# Designing a nanobody against a DUF2924 protein

The target is a bacterial DUF2924 domain-containing protein.

Target sequence: MHLRQSGDWIAKGVRFPAGTEFRAHHKGQTYLARVESGALVLNGKRYDSPSAAAVSITGSAVNGWRFWEGRLPGEASWKMIESLRRSVK

Starting nanobody, numbered sequentially along the chain: EVQLVESGGGLVRAGGSLRLSCAASLRTGNFRYYVMGWFRQDPGKEREFVAAINIFDGSTSYPDSVKGRFTISKDNARNAVYLQMNNLKPEDTAVYYCAVDRDLAELSEEADYWGQGTQVTVSS

Here is the predicted structure of the unmutated complex.
Amino acid sequence: MHLRQSGDWIAKGVRFPAGTEFRAHHKGQTYLARVESGALVLNGKRYDSPSAAAVSITGSAVNGWRFWEGRLPGEASWKMIESLRRSVK
Amino acid sequence: EVQLVESGGGLVRAGGSLRLSCAASLRTGNFRYYVMGWFRQDPGKEREFVAAINIFDGSTSYPDSVKGRFTISKDNARNAVYLQMNNLKPEDTAVYYCAVDRDLAELSEEADYWGQGTQVTVSS
Repeated sequence: MHLRQSGDWIAKGVRFPAGTEFRAHHKGQTYLARVESGALVLNGKRYDSPSAAAVSITGSAVNGWRFWEGRLPGEASWKMIESLRRSVK
Repeated sequence: EVQLVESGGGLVRAGGSLRLSCAASLRTGNFRYYVMGWFRQDPGKEREFVAAINIFDGSTSYPDSVKGRFTISKDNARNAVYLQMNNLKPEDTAVYYCAVDRDLAELSEEADYWGQGTQVTVSS
């Protein structure tokens, strides 16, 4: 029997639980992604950093930590994910 | 995965110059979207940021302690970066580490890949 502890994704010291949602707006469009099986998944494709996912949308260099908002499971509000990095040494 | 190999360290007199090289080789085909650069560390001290270059757009950053004396550059064909160090001072003596981060946002002590380091010694 295998128990995946949660499928959580850890990036730059920030823990994103499985099911965490991500939202971004770019040129009038809204893009949605979420944590699935230990990675950020956008449009069925896995990304290993917020910036990589953001570049797939913009086509140019962008700071993914300032591009994506996140909403953890069970929470109602969205936060810019960069704000989560300041909580850890 | 990425393997980093530094070279170019050595002993130099104060006021002199050295050029460090760091070549990145892909151990897999997943190497995308990264910043490369250098940290340095004296024994018993924390690592200090030295220079970074965004491989995608070429932008660079330096702390005040080396600004104007050190220049980072890249060679995309060789997957390499170079650190030209001019007007070296004894306080620049340290082990210099190449580092790579797969996130374009920044190069920090949380960088994804690190080289083994190359010694730079500046004598008075």

All structures and outcomes here are computed predictions, untested by experiment.

## Step 1: D101F/R102G

In the binder's CDR3 loop, D101 forms a salt bridge with target K12, and R102 with target D48. What happens when phenylalanine and glycine replace these charges?

Result: The pair is predicted to weaken binding, so the starting nanobody remains the working design. The variant cannot be placed reliably on the target. Lost charge pairing is a likely cause, though either substitution could be responsible.

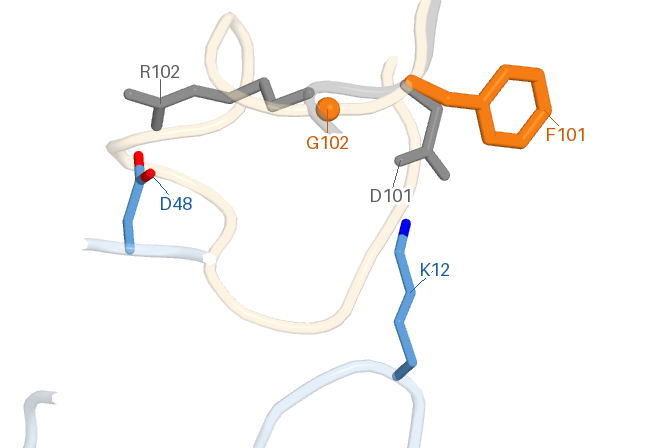
D101F/R102G near target K12 and D48, with old side chains in gray, new ones in orange and target residues in blue. Each close-up shows one of several predicted models, with close polar atoms joined by dashes; some don't hold up in repeat predictions, and the text doesn't count them.

## Step 2: D112N

Binder D112, also in CDR3, makes its own salt bridge with target K12. Can asparagine, similar in shape but neutral, stand in?

Result: D112N is expected to reduce affinity and is dropped. No dependable binding arrangement emerges. Since size hardly changes, the negative charge is probably what matters.

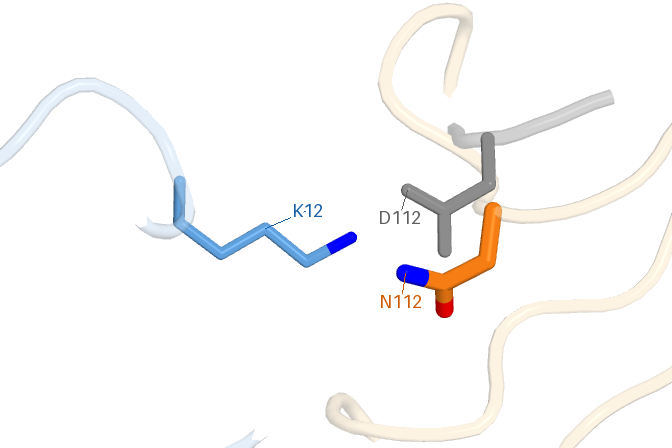
D112N beside target K12.

## Step 3: Y33H/D57E

Binder Y33 in CDR1 rests against target V55, while D57 in CDR2 only grazes target A61. How do a smaller ring and a longer acid fare?

Result: This variant is predicted to bind more weakly and is set aside. Its position on the target is uncertain. The more polar histidine may cover valine less well than tyrosine, but its effect cannot be separated from that of D57E.

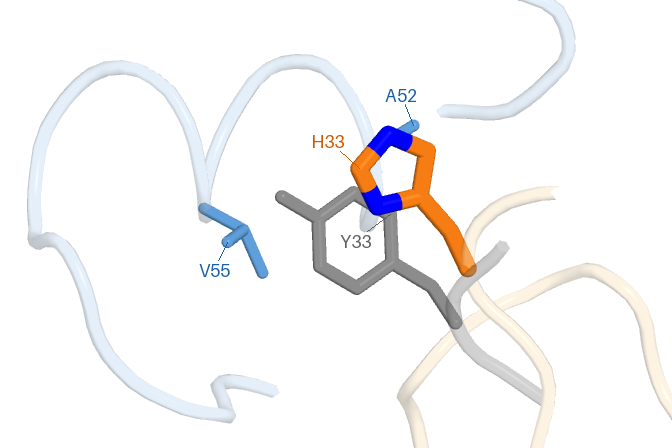
Y33H with target A52 and V55.

## Step 4: D57K/D103S

Binder D103 in CDR3 lies against target S49 and hydrogen-bonds to target S51 and W65. What if it becomes serine while binder D57, at the edge of target A61, becomes lysine?

Result: The combination is predicted to diminish binding and is not kept. No trustworthy complex is obtained. Serine may be too short to replace the aspartate's hydrogen bonds, and the charge reversal at 57 could also contribute.

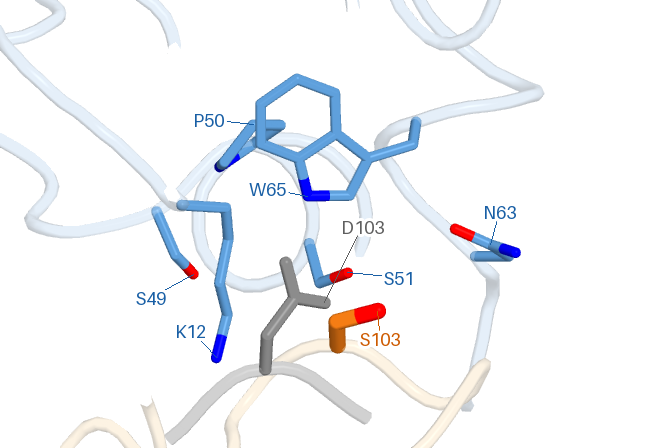
D103S among target S49, S51 and W65.

## Step 5: R102G

Binder R102 pairs with target D48. Can it become glycine if D101 is left intact?

Result: Even alone, R102G is predicted to be damaging, and arginine stays. The model finds no convincing way to seat the variant. Glycine removes the side chain's contacts and makes the backbone more flexible, and either could unsettle CDR3.

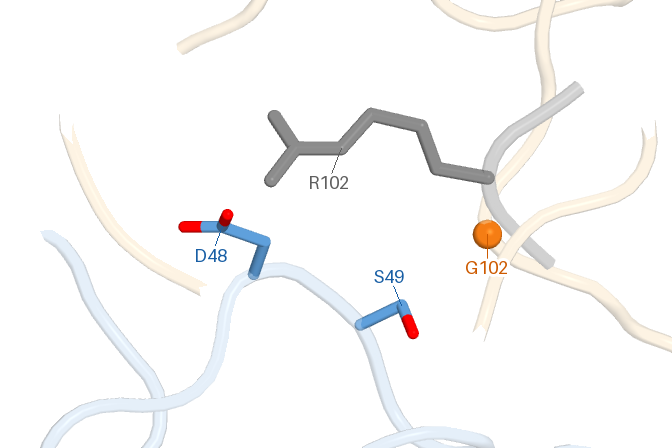
R102G next to target D48 and S49.

## Step 6: D101E/E106D

Binder D101 pairs with target K12, whereas E106 in CDR3 has no lasting target contact. What follows from lengthening the first acid and shortening the second?

Result: The exchange is predicted to boost binding greatly, and the working design takes both substitutions. The nanobody shifts on the target. E101 forms salt bridges with target K12 and R85, and D106 pairs with target R66, although it sits near the like-charged target E82.

Elsewhere, binder D57 settles against target A61, and binder D103 gains a hydrogen bond to target S49. Binder R102 gives up its bridge to target D48 and approaches the positive K12. The new attractions appear to outweigh these costs.

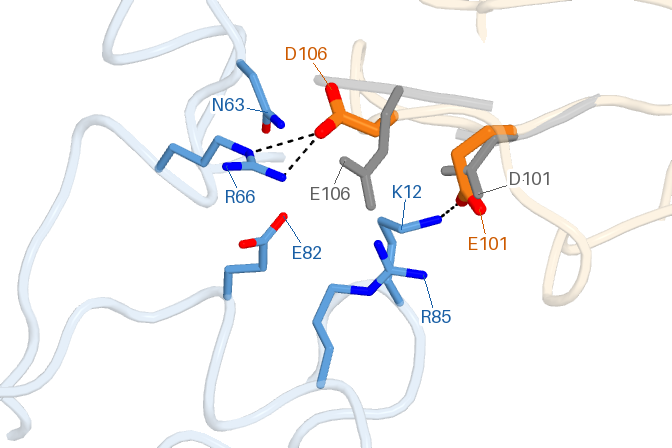
D101E/E106D with target K12, R66, E82 and R85.

## Step 7: E101D

Binder E101 now reaches both K12 and R85 on the target. Can it return to aspartate while D106 stays?

Result: The reversal is expected to reduce affinity sharply, so E101 is retained. The variant has no well-defined placement. E106D alone therefore does not account for the previous gain, and this arrangement probably depends on glutamate's extra reach.

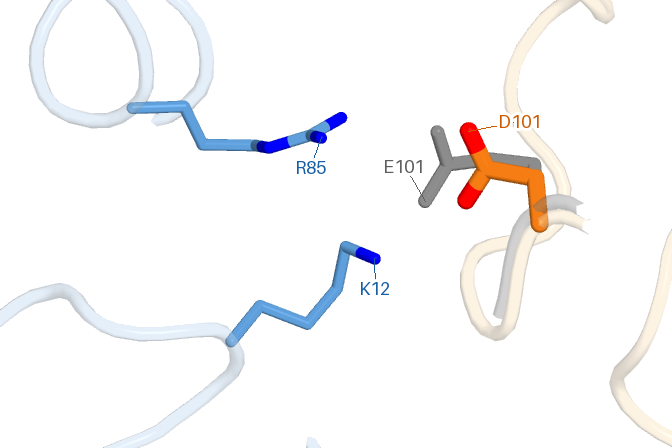
E101D near target K12 and R85.

## Step 8: R102E/L104S

Binder R102 sits near the like charge of target K12, and L104 in CDR3 nestles against target S51 and V62. What do an acid at 102 and a small polar residue at 104 bring?

Result: Together they are predicted to weaken binding, and neither is adopted. E102 makes a backbone hydrogen bond with target K12, and S104 hydrogen-bonds to target N63. Other contacts appear, including a salt bridge from binder D112 to target R85, but binder F56 leaves target V55 and S60, and binder D57 leaves A61. The gains may not repay the packing lost by leucine and CDR2.

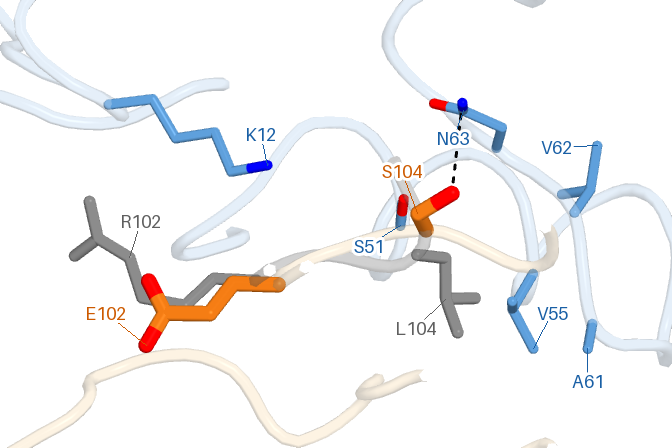
R102E/L104S with target K12, S51, V62 and N63.

## Step 9: A105F

Binder A105 in CDR3 lightly brushes target K12, N63, W65 and R85. What does a phenylalanine ring do here?

Result: A105F is predicted to be highly damaging and is not carried forward. No reliable complex forms in the model. With the neighbouring residues as they stand, there may be too little room for the ring.

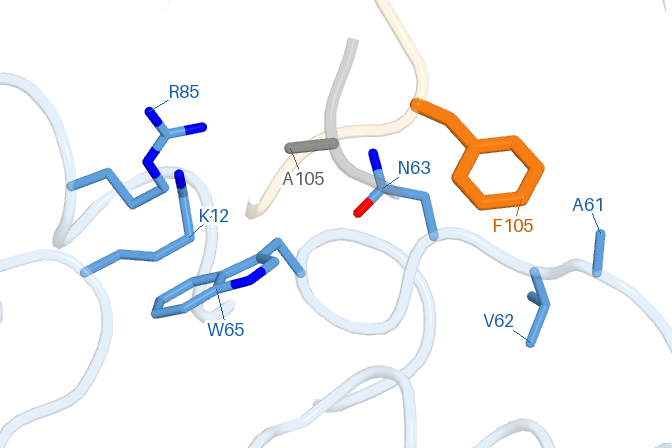
A105F surrounded by target K12, A61, V62, N63, W65 and R85.

## Step 10: F56Y/A105S

Binder F56 in CDR2 covers target V55, S60 and A61, while A105 has only glancing contacts around target N63. What if each gains a hydroxyl group?

Result: The variant is predicted to bind far more weakly, leaving the working design unchanged. Its binding mode is unresolved. Burying a hydroxyl without a hydrogen-bond partner is costly, which might apply at either position.

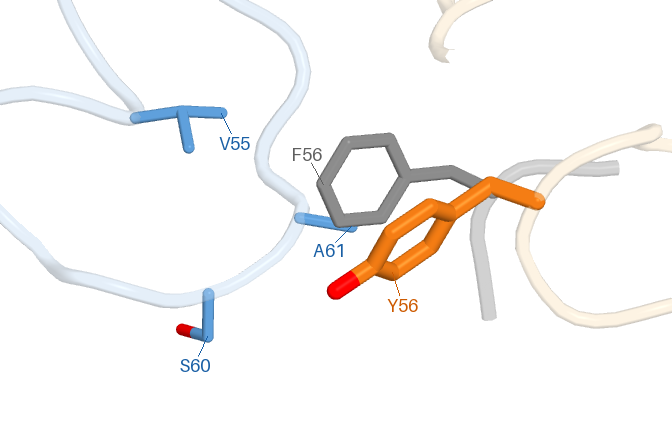
F56Y against target V55, S60 and A61.

## Step 11: D106Q

Binder D106 forms a salt bridge with target R66 but lies close to the negative target E82. How does neutral glutamine suit these mixed surroundings?

Result: D106Q is predicted to diminish binding, so aspartate remains. Glutamine lies along target R66 and hydrogen-bonds to it, but the salt bridge is gone, as is the packing of binder D103 against target W65. The attraction was probably worth more than relief from the repulsion.

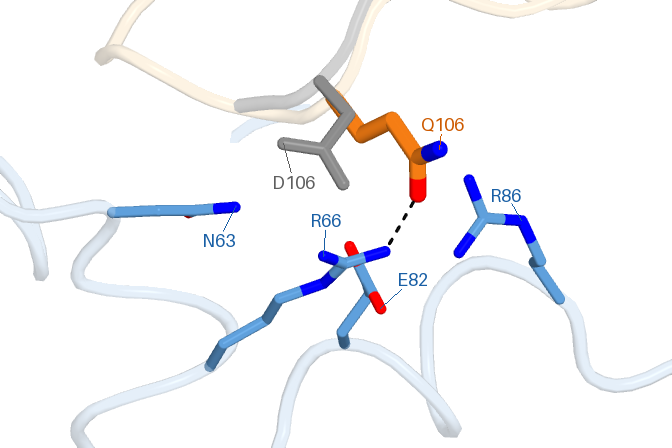
D106Q with target N63, R66, E82 and R86.

## Step 12: D103P/A105P/E110N

Binder D103 hydrogen-bonds to target S49, S51 and W65, with backbone bonds to S51 as well. In the same loop, A105 skims the surface near target N63, and E110 pairs with target K89. How does CDR3 respond to two prolines and an asparagine?

Result: The trio is expected to reduce affinity greatly and is discarded. The variant finds no clear position. Proline lacks both a carboxylate and a backbone NH, so it could dismantle the network at 103. Altered loop shape and lost charge at 110 are also plausible causes.

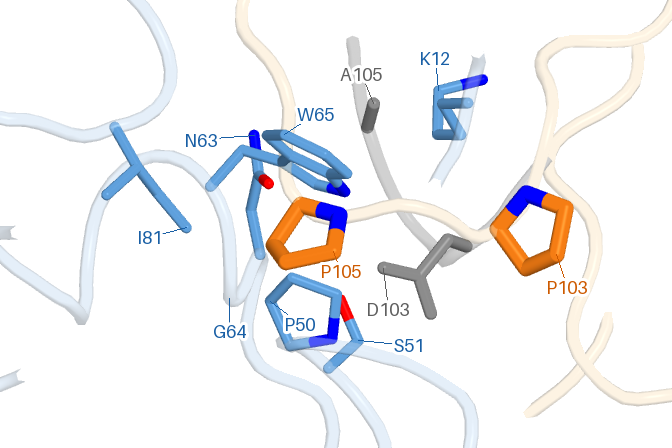
D103P/A105P near target S51, N63 and W65.

## Step 13: L104S/E110D

Binder L104 contacts target S51 and V62, and binder E110 lies against target K89 in a salt bridge. Can both side chains be shortened?

Result: This pair is predicted to weaken binding severely and is left behind. No credible pose is found. As in step 8, losing leucine's nonpolar surface may hurt, although the shorter acid might also fail to reach K89.

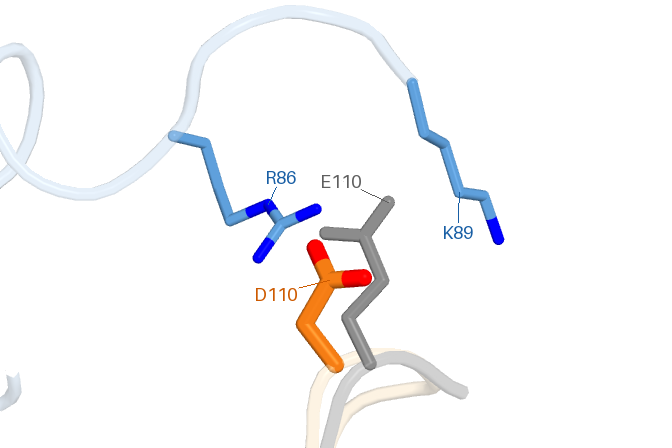
E110D beside target R86 and K89.

## Step 14: D103S

Binder D103 sits amid hydrogen bonds with target S49, S51 and W65. Can serine take over when nothing else changes?

Result: D103S is predicted to be very damaging, and the working design keeps aspartate. The model cannot settle on a complex. This step isolates position 103 and suggests that a short hydroxyl cannot replace a carboxylate accepting hydrogen bonds from several directions.

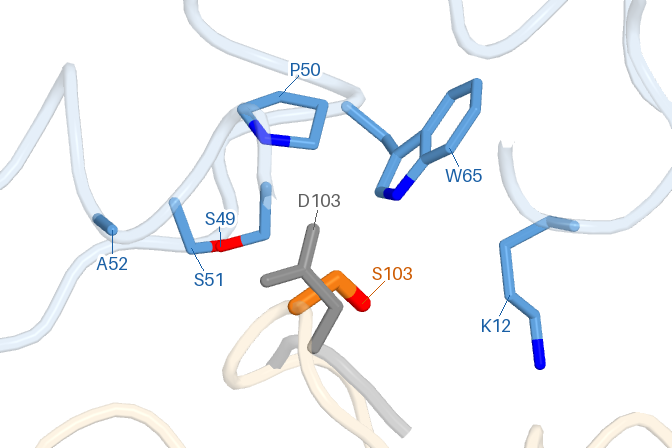
D103S with target S49, P50, S51 and W65.

## Step 15: N54R/E101D/A105F

Binder N54 in CDR2 just reaches target A61. Binder E101 pairs with target K12 and R85, and A105 makes faint contact with these and with target N63 and W65. What happens when the substitutions of steps 7 and 9 come together with arginine at 54?

Result: The combination is predicted to strengthen binding, and all three enter the working design. The nanobody shifts again. F105 lies across target A61, V62 and N63, D101 pairs with target K12, and R54 only grazes A61. Binder Y33 gains contact with target V55, binder Y34 hydrogen-bonds to target D48, and binder F56 trades target A61 for G59. Binder R102 no longer crowds the like-charged K12.

Two substitutions that were unfavorable separately thus belong to a favorable set. Perhaps the new pose accommodates both the ring and the shorter acid. The contacts do not reveal what R54 contributes, if anything.

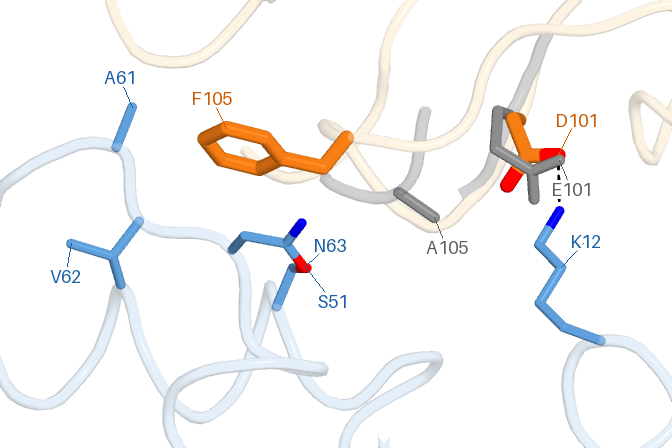
E101D/A105F with target K12, A61, V62 and N63.

## Step 16: Y34Q/R102Y/D106L

Binder Y34 in CDR1 hydrogen-bonds to target D48. Binder R102 leans on that aspartate and makes a backbone hydrogen bond with target S49, while binder D106 now touches target K12 and pairs with R85. How do glutamine, tyrosine and leucine serve in their places?

Result: This variant is predicted to bind much more weakly and is rejected. Its placement is unreliable. Disturbed contacts around D48 and the missing charge opposite R85 could both matter, and no single substitution can be blamed.

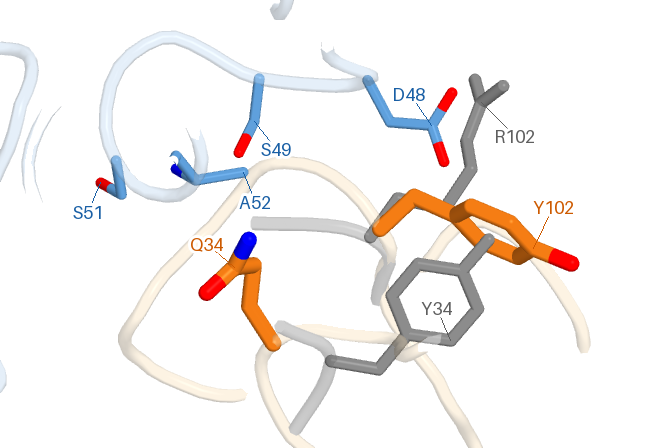
Y34Q/R102Y near target D48, S49, S51 and A52.

## Step 17: N30L

Binder N30 in CDR1 makes only marginal contact with target D48. What changes with leucine, which is similar in size but nonpolar?

Result: N30L is expected to enhance affinity and joins the working design. Leucine fits against target Y47 and D48. It probably extends the interface by burying nonpolar surface against the tyrosine, a role for which an amide is less suited.

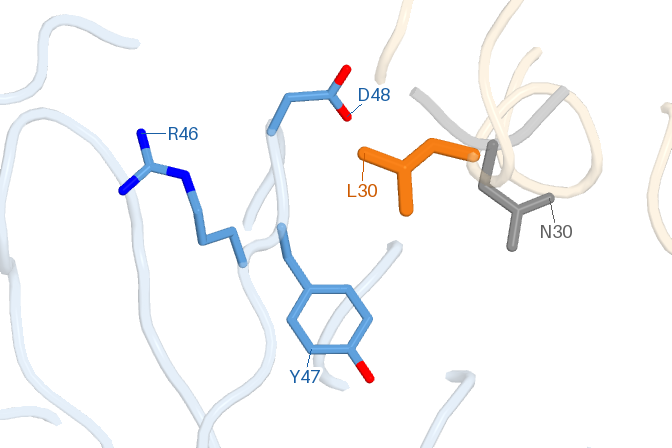
N30L beside target R46, Y47 and D48.

## Step 18: L30V/F105D

Binder L30 meets target Y47 and D48, and binder F105 spans target A61, V62 and N63. What if the first shrinks to valine and the second becomes an acid?

Result: The pair is predicted to diminish binding markedly, so L30 and F105 stay. The pose moves, and V30 has no persistent contact. D105 hydrogen-bonds to target N63 and pairs with R85, but comes near the negative target E82. Binder Y34 and R102 lose interactions with target D48. The new polar contacts seem a poor exchange for the lost packing, though neither substitution is isolated.

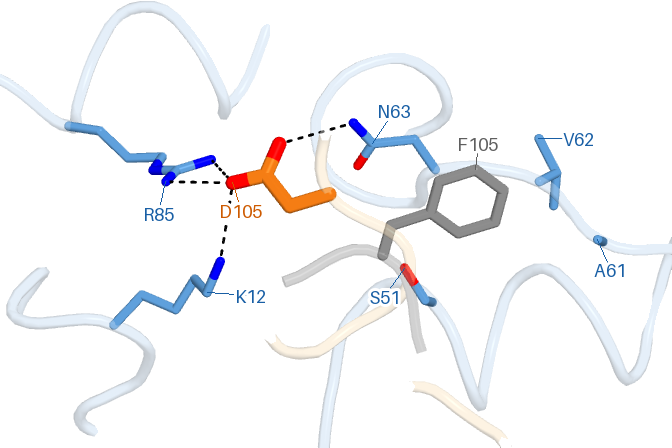
F105D among target A61, V62, N63 and R85.

## Step 19: D106E/D112I

Binder D106 rests on target K12 and pairs with target R85, while binder D112 now scarcely meets K12. What comes of a longer acid at 106 and isoleucine at 112?

Result: The substitutions are expected to reduce affinity substantially and are not retained. E106 forms salt bridges with K12 and R85, and I112 makes no stable contact. Binder R102 regains its bridge to target D48, and binder A111 meets K12. These contacts do not explain the loss. As in step 2, removing the charge at 112 may play a part.

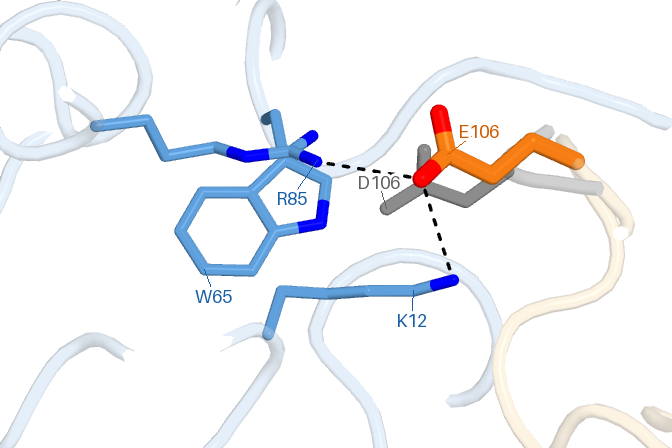
D106E with target K12, W65 and R85.

## The final design

The best design overall is the working design from step 17. It differs from the start by N30L/N54R/A105F/E106D, position 101 having returned to aspartate. It is predicted to bind far more tightly than the starting nanobody, with moderate confidence in the modelled interface.

Final sequence: EVQLVESGGGLVRAGGSLRLSCAASLRTGLFRYYVMGWFRQDPGKEREFVAAIRIFDGSTSYPDSVKGRFTISKDNARNAVYLQMNNLKPEDTAVYYCAVDRDLFDLSEEADYWGQGTQVTVSS

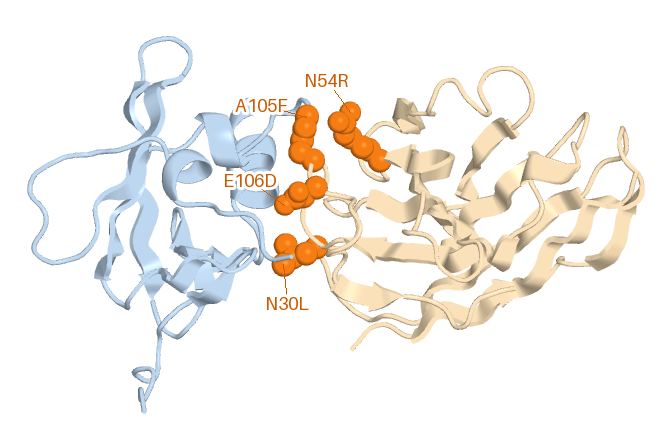
The final complex, with the target in pale blue, the binder in pale orange and the side chains that differ from the start as orange spheres.

## What this target wants from a binder

The predictions favor an acidic CDR3. Binder D103 has particularly clear support, hydrogen-bonding to target S51 and W65. Acids at binder positions 101 and 106 face target K12 and R85, and the preferred length at 101 depends on the surrounding substitutions.

They also favor substantial nonpolar or aromatic side chains. Binder Y33, F56, L104 and F105 together cover target V55 and the loop from G59 to N63, although F105 is favored only in combination. Binder L30 adds packing at target Y47, while binder Y34 and R102 engage target D48.

Changes to avoid, on these predictions, include serine at 103, glycine at 102, and neutral residues at 106 or 112. Smaller or more polar side chains at the packing positions also look unfavorable, but that evidence comes mostly from combined substitutions. Extra salt bridges do not guarantee tighter predicted binding, so each substitution is best judged in the design that will carry it.